Point mutations in a minibinder against a beta-lactamase hydrolase-like protein

The target was the beta-lactamase hydrolase-like protein phosphatase-like domain-containing protein from Alphaproteobacteria.

Target sequence: MTDFRRVTDDLSVSPQIRVEDVEEAARQGFRTIINNRPDGETPDQPPSREIEAAAQAAGLAYFHIPVTGGPTPQQVETTGKVLADAARPVLAFCRSGTRSIVTWSLCQAASGARPRDELVELGRQAGYDLSGVLGG

Starting binder sequence: SRRERRRRLRALLARARQDDDFWEFYEDFQEILRYYRQGGDPDDPEFRKRMRRFFAKNPFFYELFLLLIQ

All structures and binding outcomes described here were predicted by computation, and none was measured in an experiment.

Round 1 introduced p.Leu13Tyr into the binder's first helix, and predicted affinity was much higher. Leucine had rested against target Ser131 and Gly132. Tyrosine kept both contacts and added a hydrogen bond to Asp129, in a target loop. A phenolic hydroxyl is a good donor for a carboxylate, which probably explained the gain. This variant became the parent sequence.

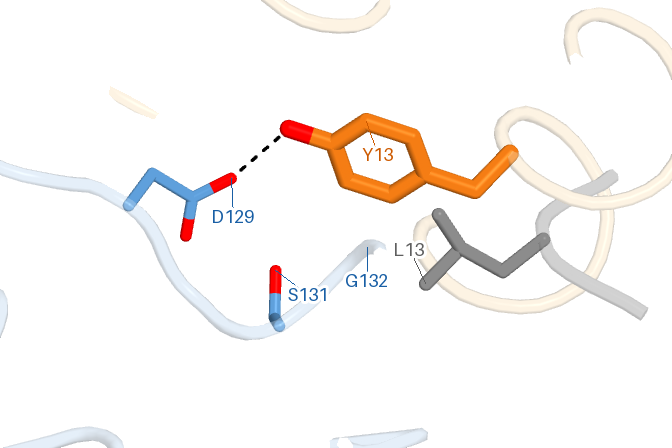
The p.Leu13Tyr site, with the old side chain in gray, the new one in orange and target Asp129, Ser131 and Gly132 in blue. Only one of the repeated predictions is pictured each time, with dashes for its possible hydrogen bonds; only those that persist from model to model count as bonds in the text.

In round 2, p.Trp23Ser in the second helix was computed to be strongly unfavorable. The indole had covered target Gly69, Gly70, Val102 and Val133, and with serine the binder could not be placed reliably. Glycines and valines offer a surface suited to a broad nonpolar ring, and serine was presumably too small and polar to cover it. Trp23 stayed.

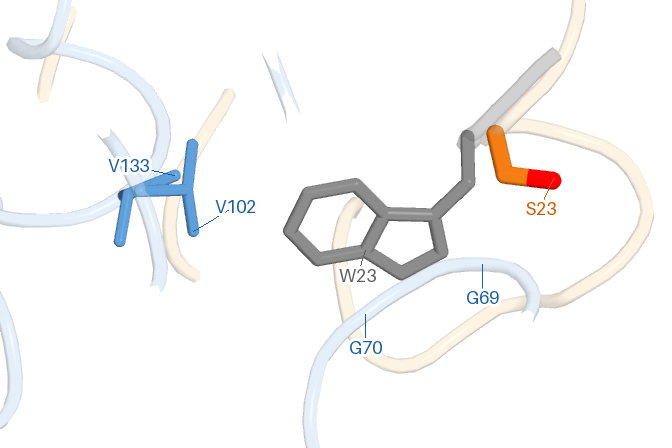
The p.Trp23Ser variant laid onto the parent pose, beside target Gly69, Gly70, Val102 and Val133.

Round 3 made p.Leu68Asn in the fourth helix, and predicted affinity was essentially unchanged. Asparagine lay against target Asp129 as leucine had and also hydrogen-bonded to it, while binder Tyr26 gained contact with target Gly132. The new bond may only have repaid the cost of stripping water from the amide. The mutation was not kept.

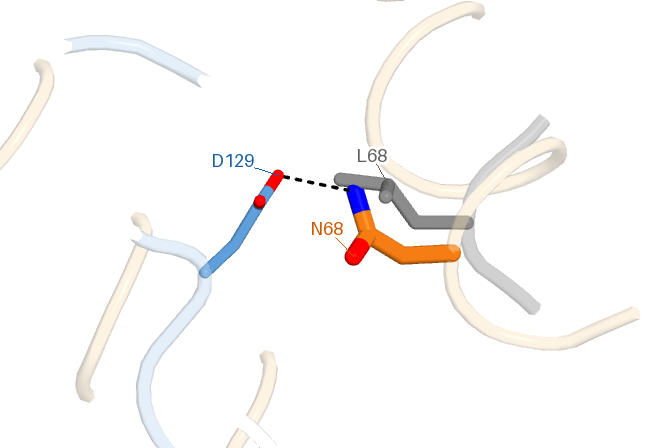
The p.Leu68Asn site with target Asp129.

With p.Arg34Thr in the second helix, round 4 made the modelled interaction stronger. Arginine had pressed against target Arg5, bringing like charges together, whereas threonine settled on target Gly127 and Tyr128. Binder Leu33 gained contact with target Asp129, and binder Arg37 with Gly127 and the Tyr128 backbone. In exchange, binder Glu27 lost a hydrogen bond to the target's Ser96 backbone, and binder Gln30 its packing against Asp129. Reduced repulsion and a closer fit to the loop probably outweighed these losses, and Thr34 joined the parent sequence.

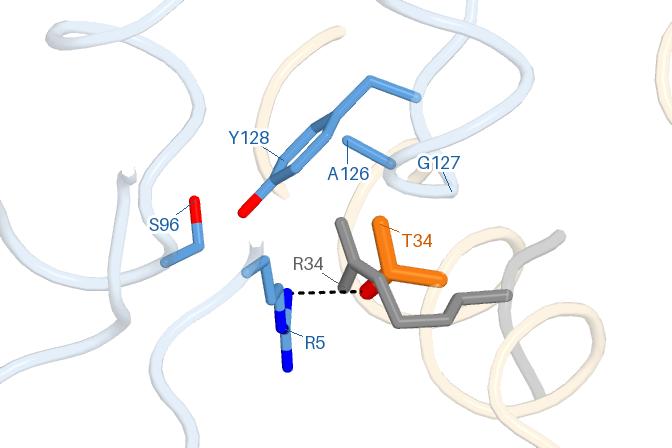
The p.Arg34Thr site with target Arg5, Ser96, Ala126, Gly127 and Tyr128.

Round 5 tested p.Tyr13Phe, for which predicted affinity was far lower. Tyrosine had hydrogen-bonded to target Asp129 while lying against that residue, Ser131 and Gly132. The variant had no dependable binding geometry. Since phenylalanine lacks only the hydroxyl, the comparison pointed to that group as the source of tyrosine's advantage, and tyrosine was retained.

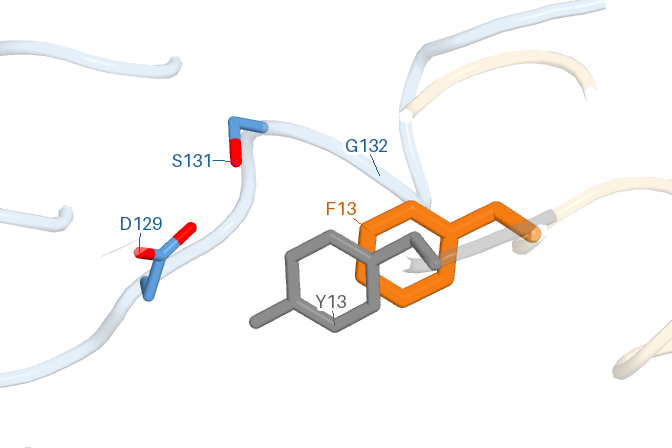
The p.Tyr13Phe site with target Asp129, Ser131 and Gly132.

At the same position, p.Tyr13Arg in round 6 made the modelled interaction much weaker. Arginine could in principle have paired with target Asp129, but no convincing complex emerged. A flexible, charged donor apparently could not replace a hydroxyl held on a rigid ring, and the parent sequence stood.

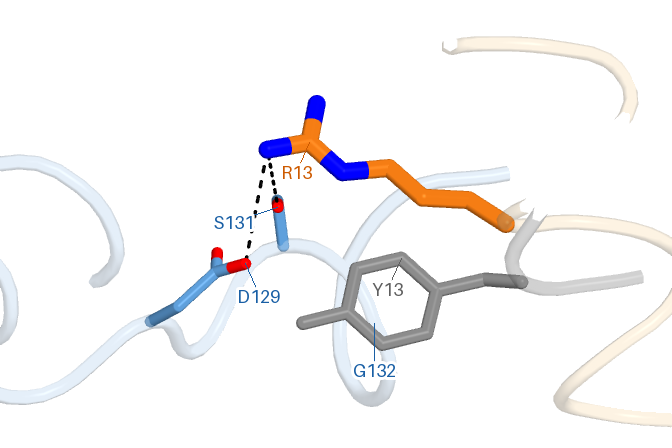
The p.Tyr13Arg site with target Asp129, Ser131 and Gly132.

Round 7 brought p.Arg17Ser to the first helix and was computed to be highly unfavorable. Arginine had hydrogen-bonded to the backbone of target Gly132. Serine, probably too short to span the gap, made no lasting contact with the target and was discarded.

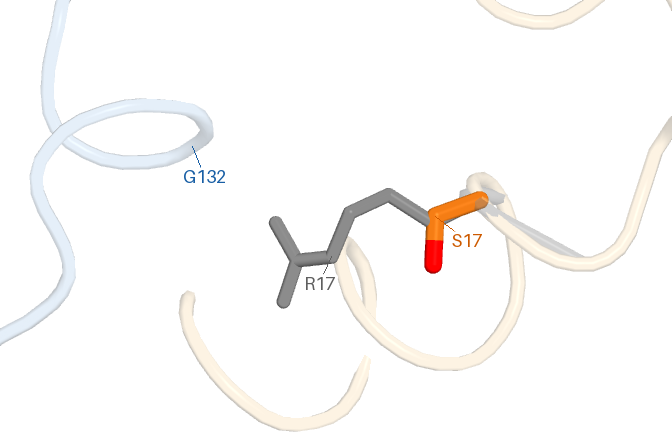
The p.Arg17Ser site with target Gly132.

The second-helix mutation p.Arg37Phe, in round 8, left predicted affinity about level. Arginine had touched target Gly127 and hydrogen-bonded to the Tyr128 backbone, while phenylalanine leaned on target Arg124 and Gly127. Neighboring contacts also shifted: binder Thr34, for example, traded its packing on Tyr128 for a hydrogen bond to the Gly127 backbone. Gains and losses seemed to cancel, and Arg37 remained.

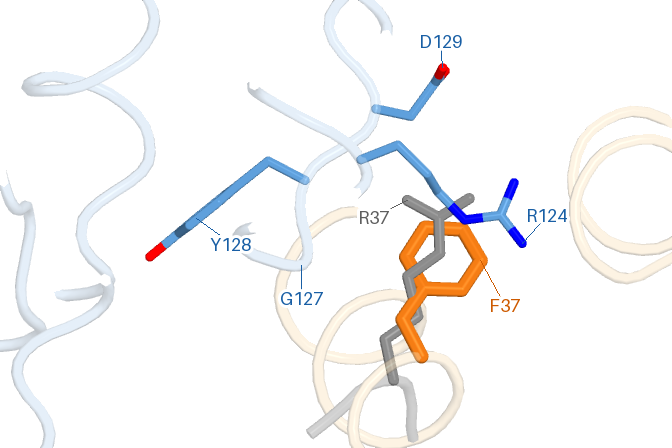
The p.Arg37Phe site with target Arg124, Gly127, Tyr128 and Asp129.

In round 9, p.Gln30Lys in the second helix sharply lowered predicted affinity. Glutamine had sat against target Thr98 and hydrogen-bonded to the Asp129 backbone. With lysine, the binder's placement became uncertain. The site probably suited a neutral amide better than a charged amine, which is costly to remove from water. The mutation was dropped.

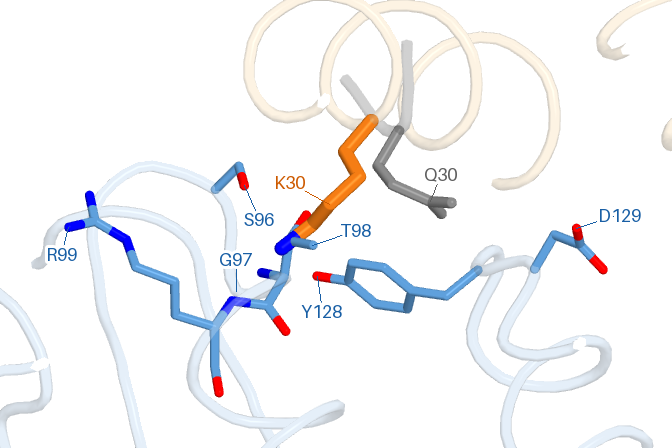
The p.Gln30Lys variant laid onto the parent pose, near target Ser96, Thr98, Arg99, Tyr128 and Asp129.

Round 10 tried p.Leu33His, one helical turn along, and the modelled interaction became far weaker. Leucine had been in contact with target Asp129, but the histidine variant gave no trustworthy arrangement to compare. A flat, polar ring may have fitted poorly in a space occupied by a branched aliphatic group. Leu33 was kept.

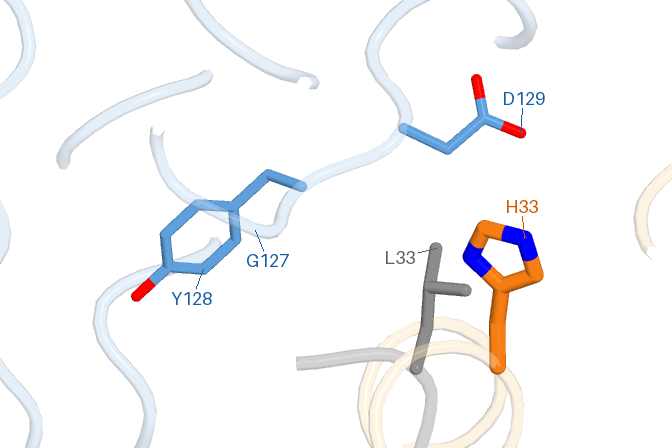
The p.Leu33His site with target Gly127, Tyr128 and Asp129.

The mutation in round 11, p.Gln30Ser, was computed to be very unfavorable. The complex was again poorly defined. Serine is neutral and can form hydrogen bonds, but it probably lacked glutamine's reach to target Thr98 and the Asp129 backbone. Together with the lysine result, this suggested that both length and chemistry mattered, and Gln30 stayed.

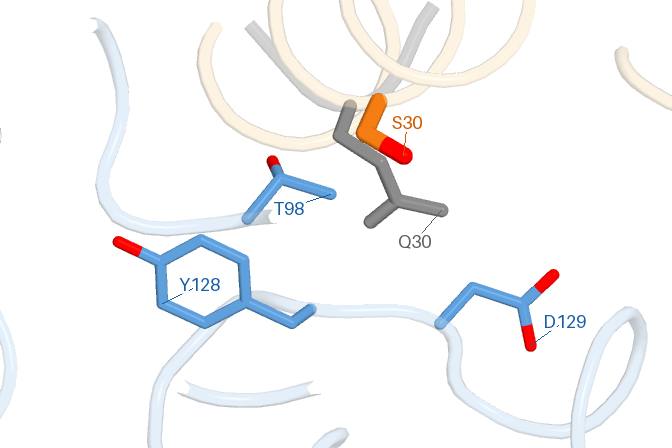
The p.Gln30Ser site with target Thr98, Tyr128 and Asp129.

Round 12 examined p.Leu33Phe, and predicted affinity was lower. The ring extended leucine's contact with target Asp129 to Gly127 and Tyr128, and binder Glu27, Gln30 and Thr34 picked up contacts too. However, target Tyr128 lost both its packing with binder Thr34 and its backbone hydrogen bond with binder Arg37. The larger side chain may have displaced its neighbors. Neither ring tried here matched leucine, which remained in place.

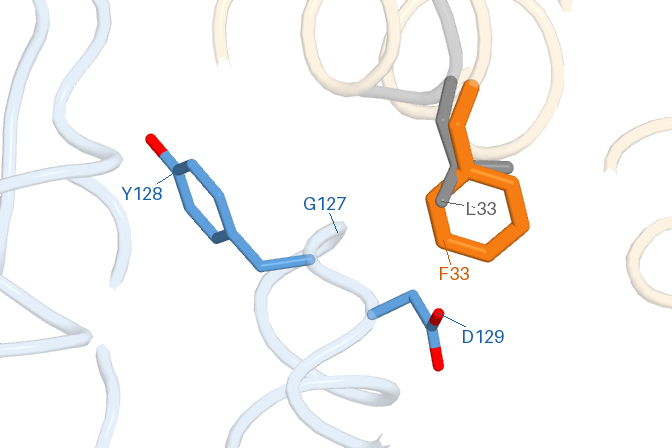
The p.Leu33Phe site with target Gly127, Tyr128 and Asp129.

In round 13, p.Gln38Arg in the second helix made the modelled interaction much stronger. Arginine preserved glutamine's hydrogen bond to the backbone of target Ala126, formed a salt bridge with target Asp3 and lay against target Arg5. Binder Glu27 regained its bond to the Ser96 backbone, and binder Gln30 met target Tyr128. The new arginine was close to a like charge, as binder Arg34 had been, but here pairing with Asp3 probably more than offset the repulsion. Arg38 entered the parent sequence.

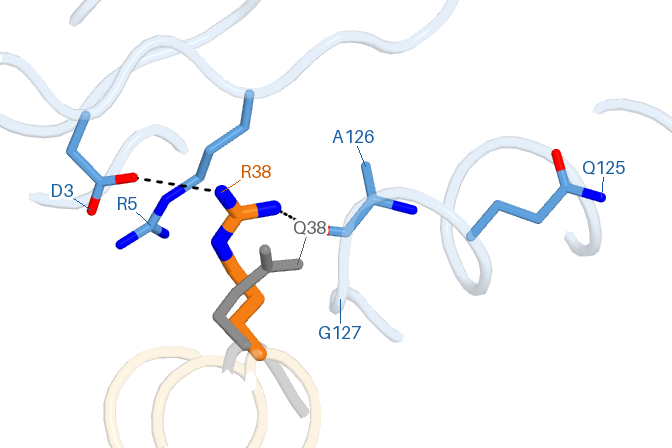
The p.Gln38Arg site with target Asp3, Arg5, Gln125, Ala126 and Gly127.

Round 14 reversed a charge with p.Arg17Glu, which was computed to be unfavorable. The hydrogen bond to the backbone of target Gly132 disappeared, and glutamate found no stable partner. This was consistent with a carboxylate's inability to donate to a backbone carbonyl. The mutation was set aside.

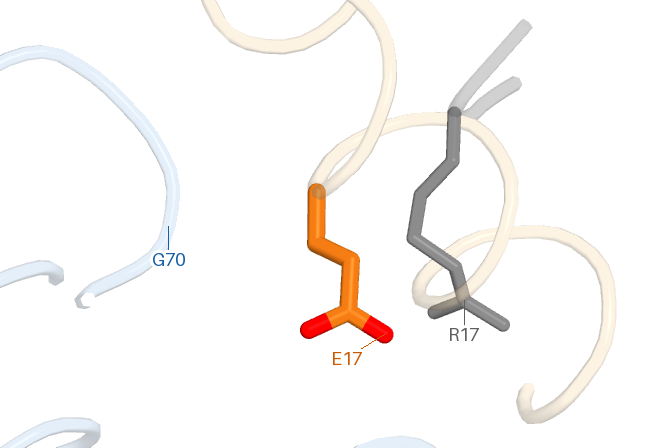
The p.Arg17Glu site, with the parent binder laid onto the variant's pose and target Gly70 shown.

Under p.Arg17Leu, in round 15, predicted affinity was also lower. Leucine only grazed target Gly132, and Arg17 was retained. Every replacement at this position had lost the backbone hydrogen bond, suggesting a need for a long donor, although the contacts did not explain why serine fared worst.

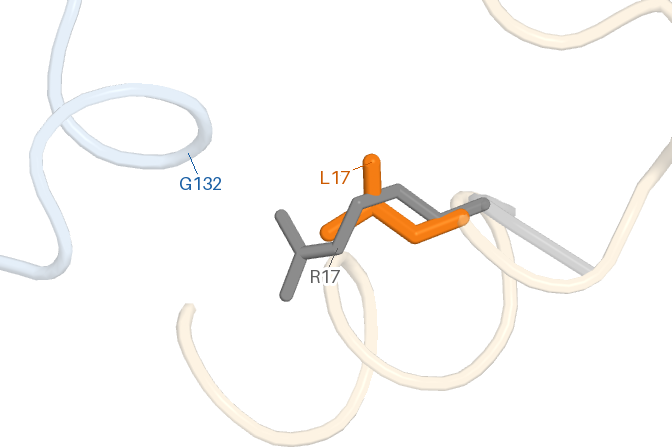
The p.Arg17Leu site with target Gly132.

Round 16 introduced p.Arg37His, and the modelled interaction weakened greatly. Histidine lost the bond to the backbone of target Tyr128 and scarcely reached Gly127. Binder Gln30, Leu33 and Arg38 each lost a contact in the same region, although binder Glu27 gained packing on target Arg99. Because phenylalanine had been tolerated without the hydrogen bond, the likely problem was losing it with no substitute packing. The parent sequence was unchanged.

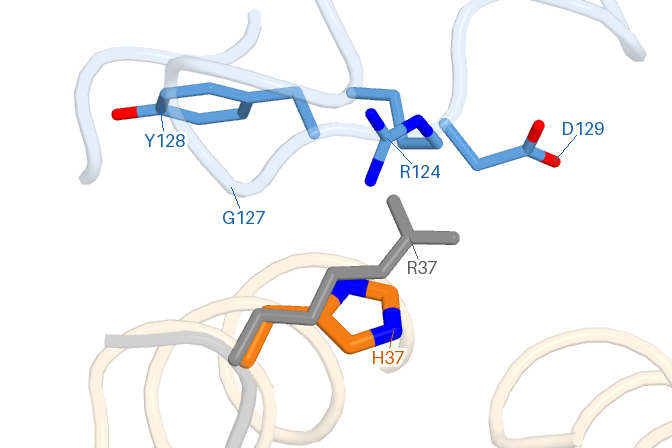
The p.Arg37His site with target Arg124, Gly127, Tyr128 and Asp129.

In round 17, p.Asp28Glu in the second helix was computed to be roughly neutral. Aspartate's salt bridge with target Arg95 gave way to a glancing contact, and binder Glu27 and Gln30 lost contacts with target Ser96 and Tyr128, respectively. The contacts did not show why this cost so little, though Arg95 had other acidic partners on the binder. The mutation was not adopted.

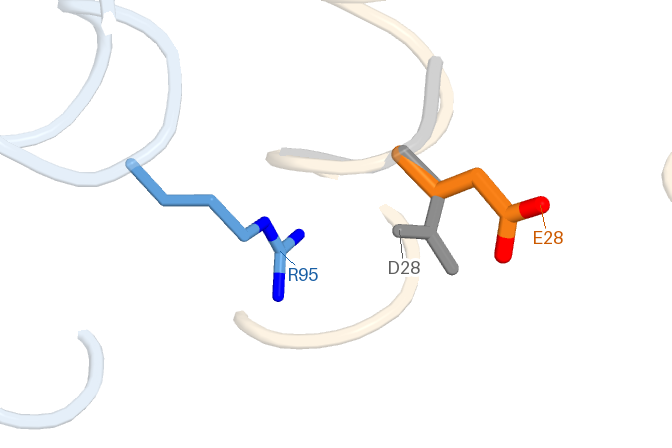
The p.Asp28Glu site with target Arg95.

The best design overall carried p.Leu13Tyr + p.Arg34Thr + p.Gln38Arg. Its predicted affinity was far higher than that of the starting binder, and its interface was modelled with confidence.

Final binder sequence: SRRERRRRLRALYARARQDDDFWEFYEDFQEILTYYRRGGDPDDPEFRKRMRRFFAKNPFFYELFLLLIQ

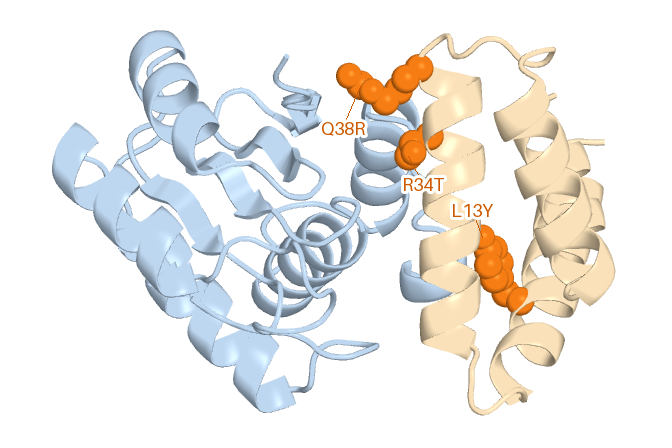
The whole final complex, with the target in pale blue, the binder in pale orange and side chains that differ from the start as orange spheres.

The predictions favored a binder that closely followed the target from Ala126 to Val133, especially around Asp129. On the binder, this meant tyrosine at 13 for its hydroxyl, a long donor at 17, glutamine's amide at 30 and aliphatic leucine at 33. Position 37 accepted either a hydrogen-bonding arginine or a well-packed phenylalanine, and the large ring of Trp23 covered the target's glycine and valine patch. Near target Asp3 and Arg5, the models preferred a small neutral residue at binder position 34 and an arginine at 38 that reached the acid. Binder Tyr26 lay against target Thr98 and Val133, and binder Glu27 and Glu31 paired with target Arg95, but these positions were never varied.

The predictions disfavored serine in place of the long side chains at binder positions 17, 23 and 30, lysine at 30, rings at 33, histidine at 37 and a positive charge beside target Arg5 without an acidic partner. An added hydrogen bond was not enough in itself: one to target Asp129 accompanied a large predicted gain from binder position 13, and essentially none from position 68.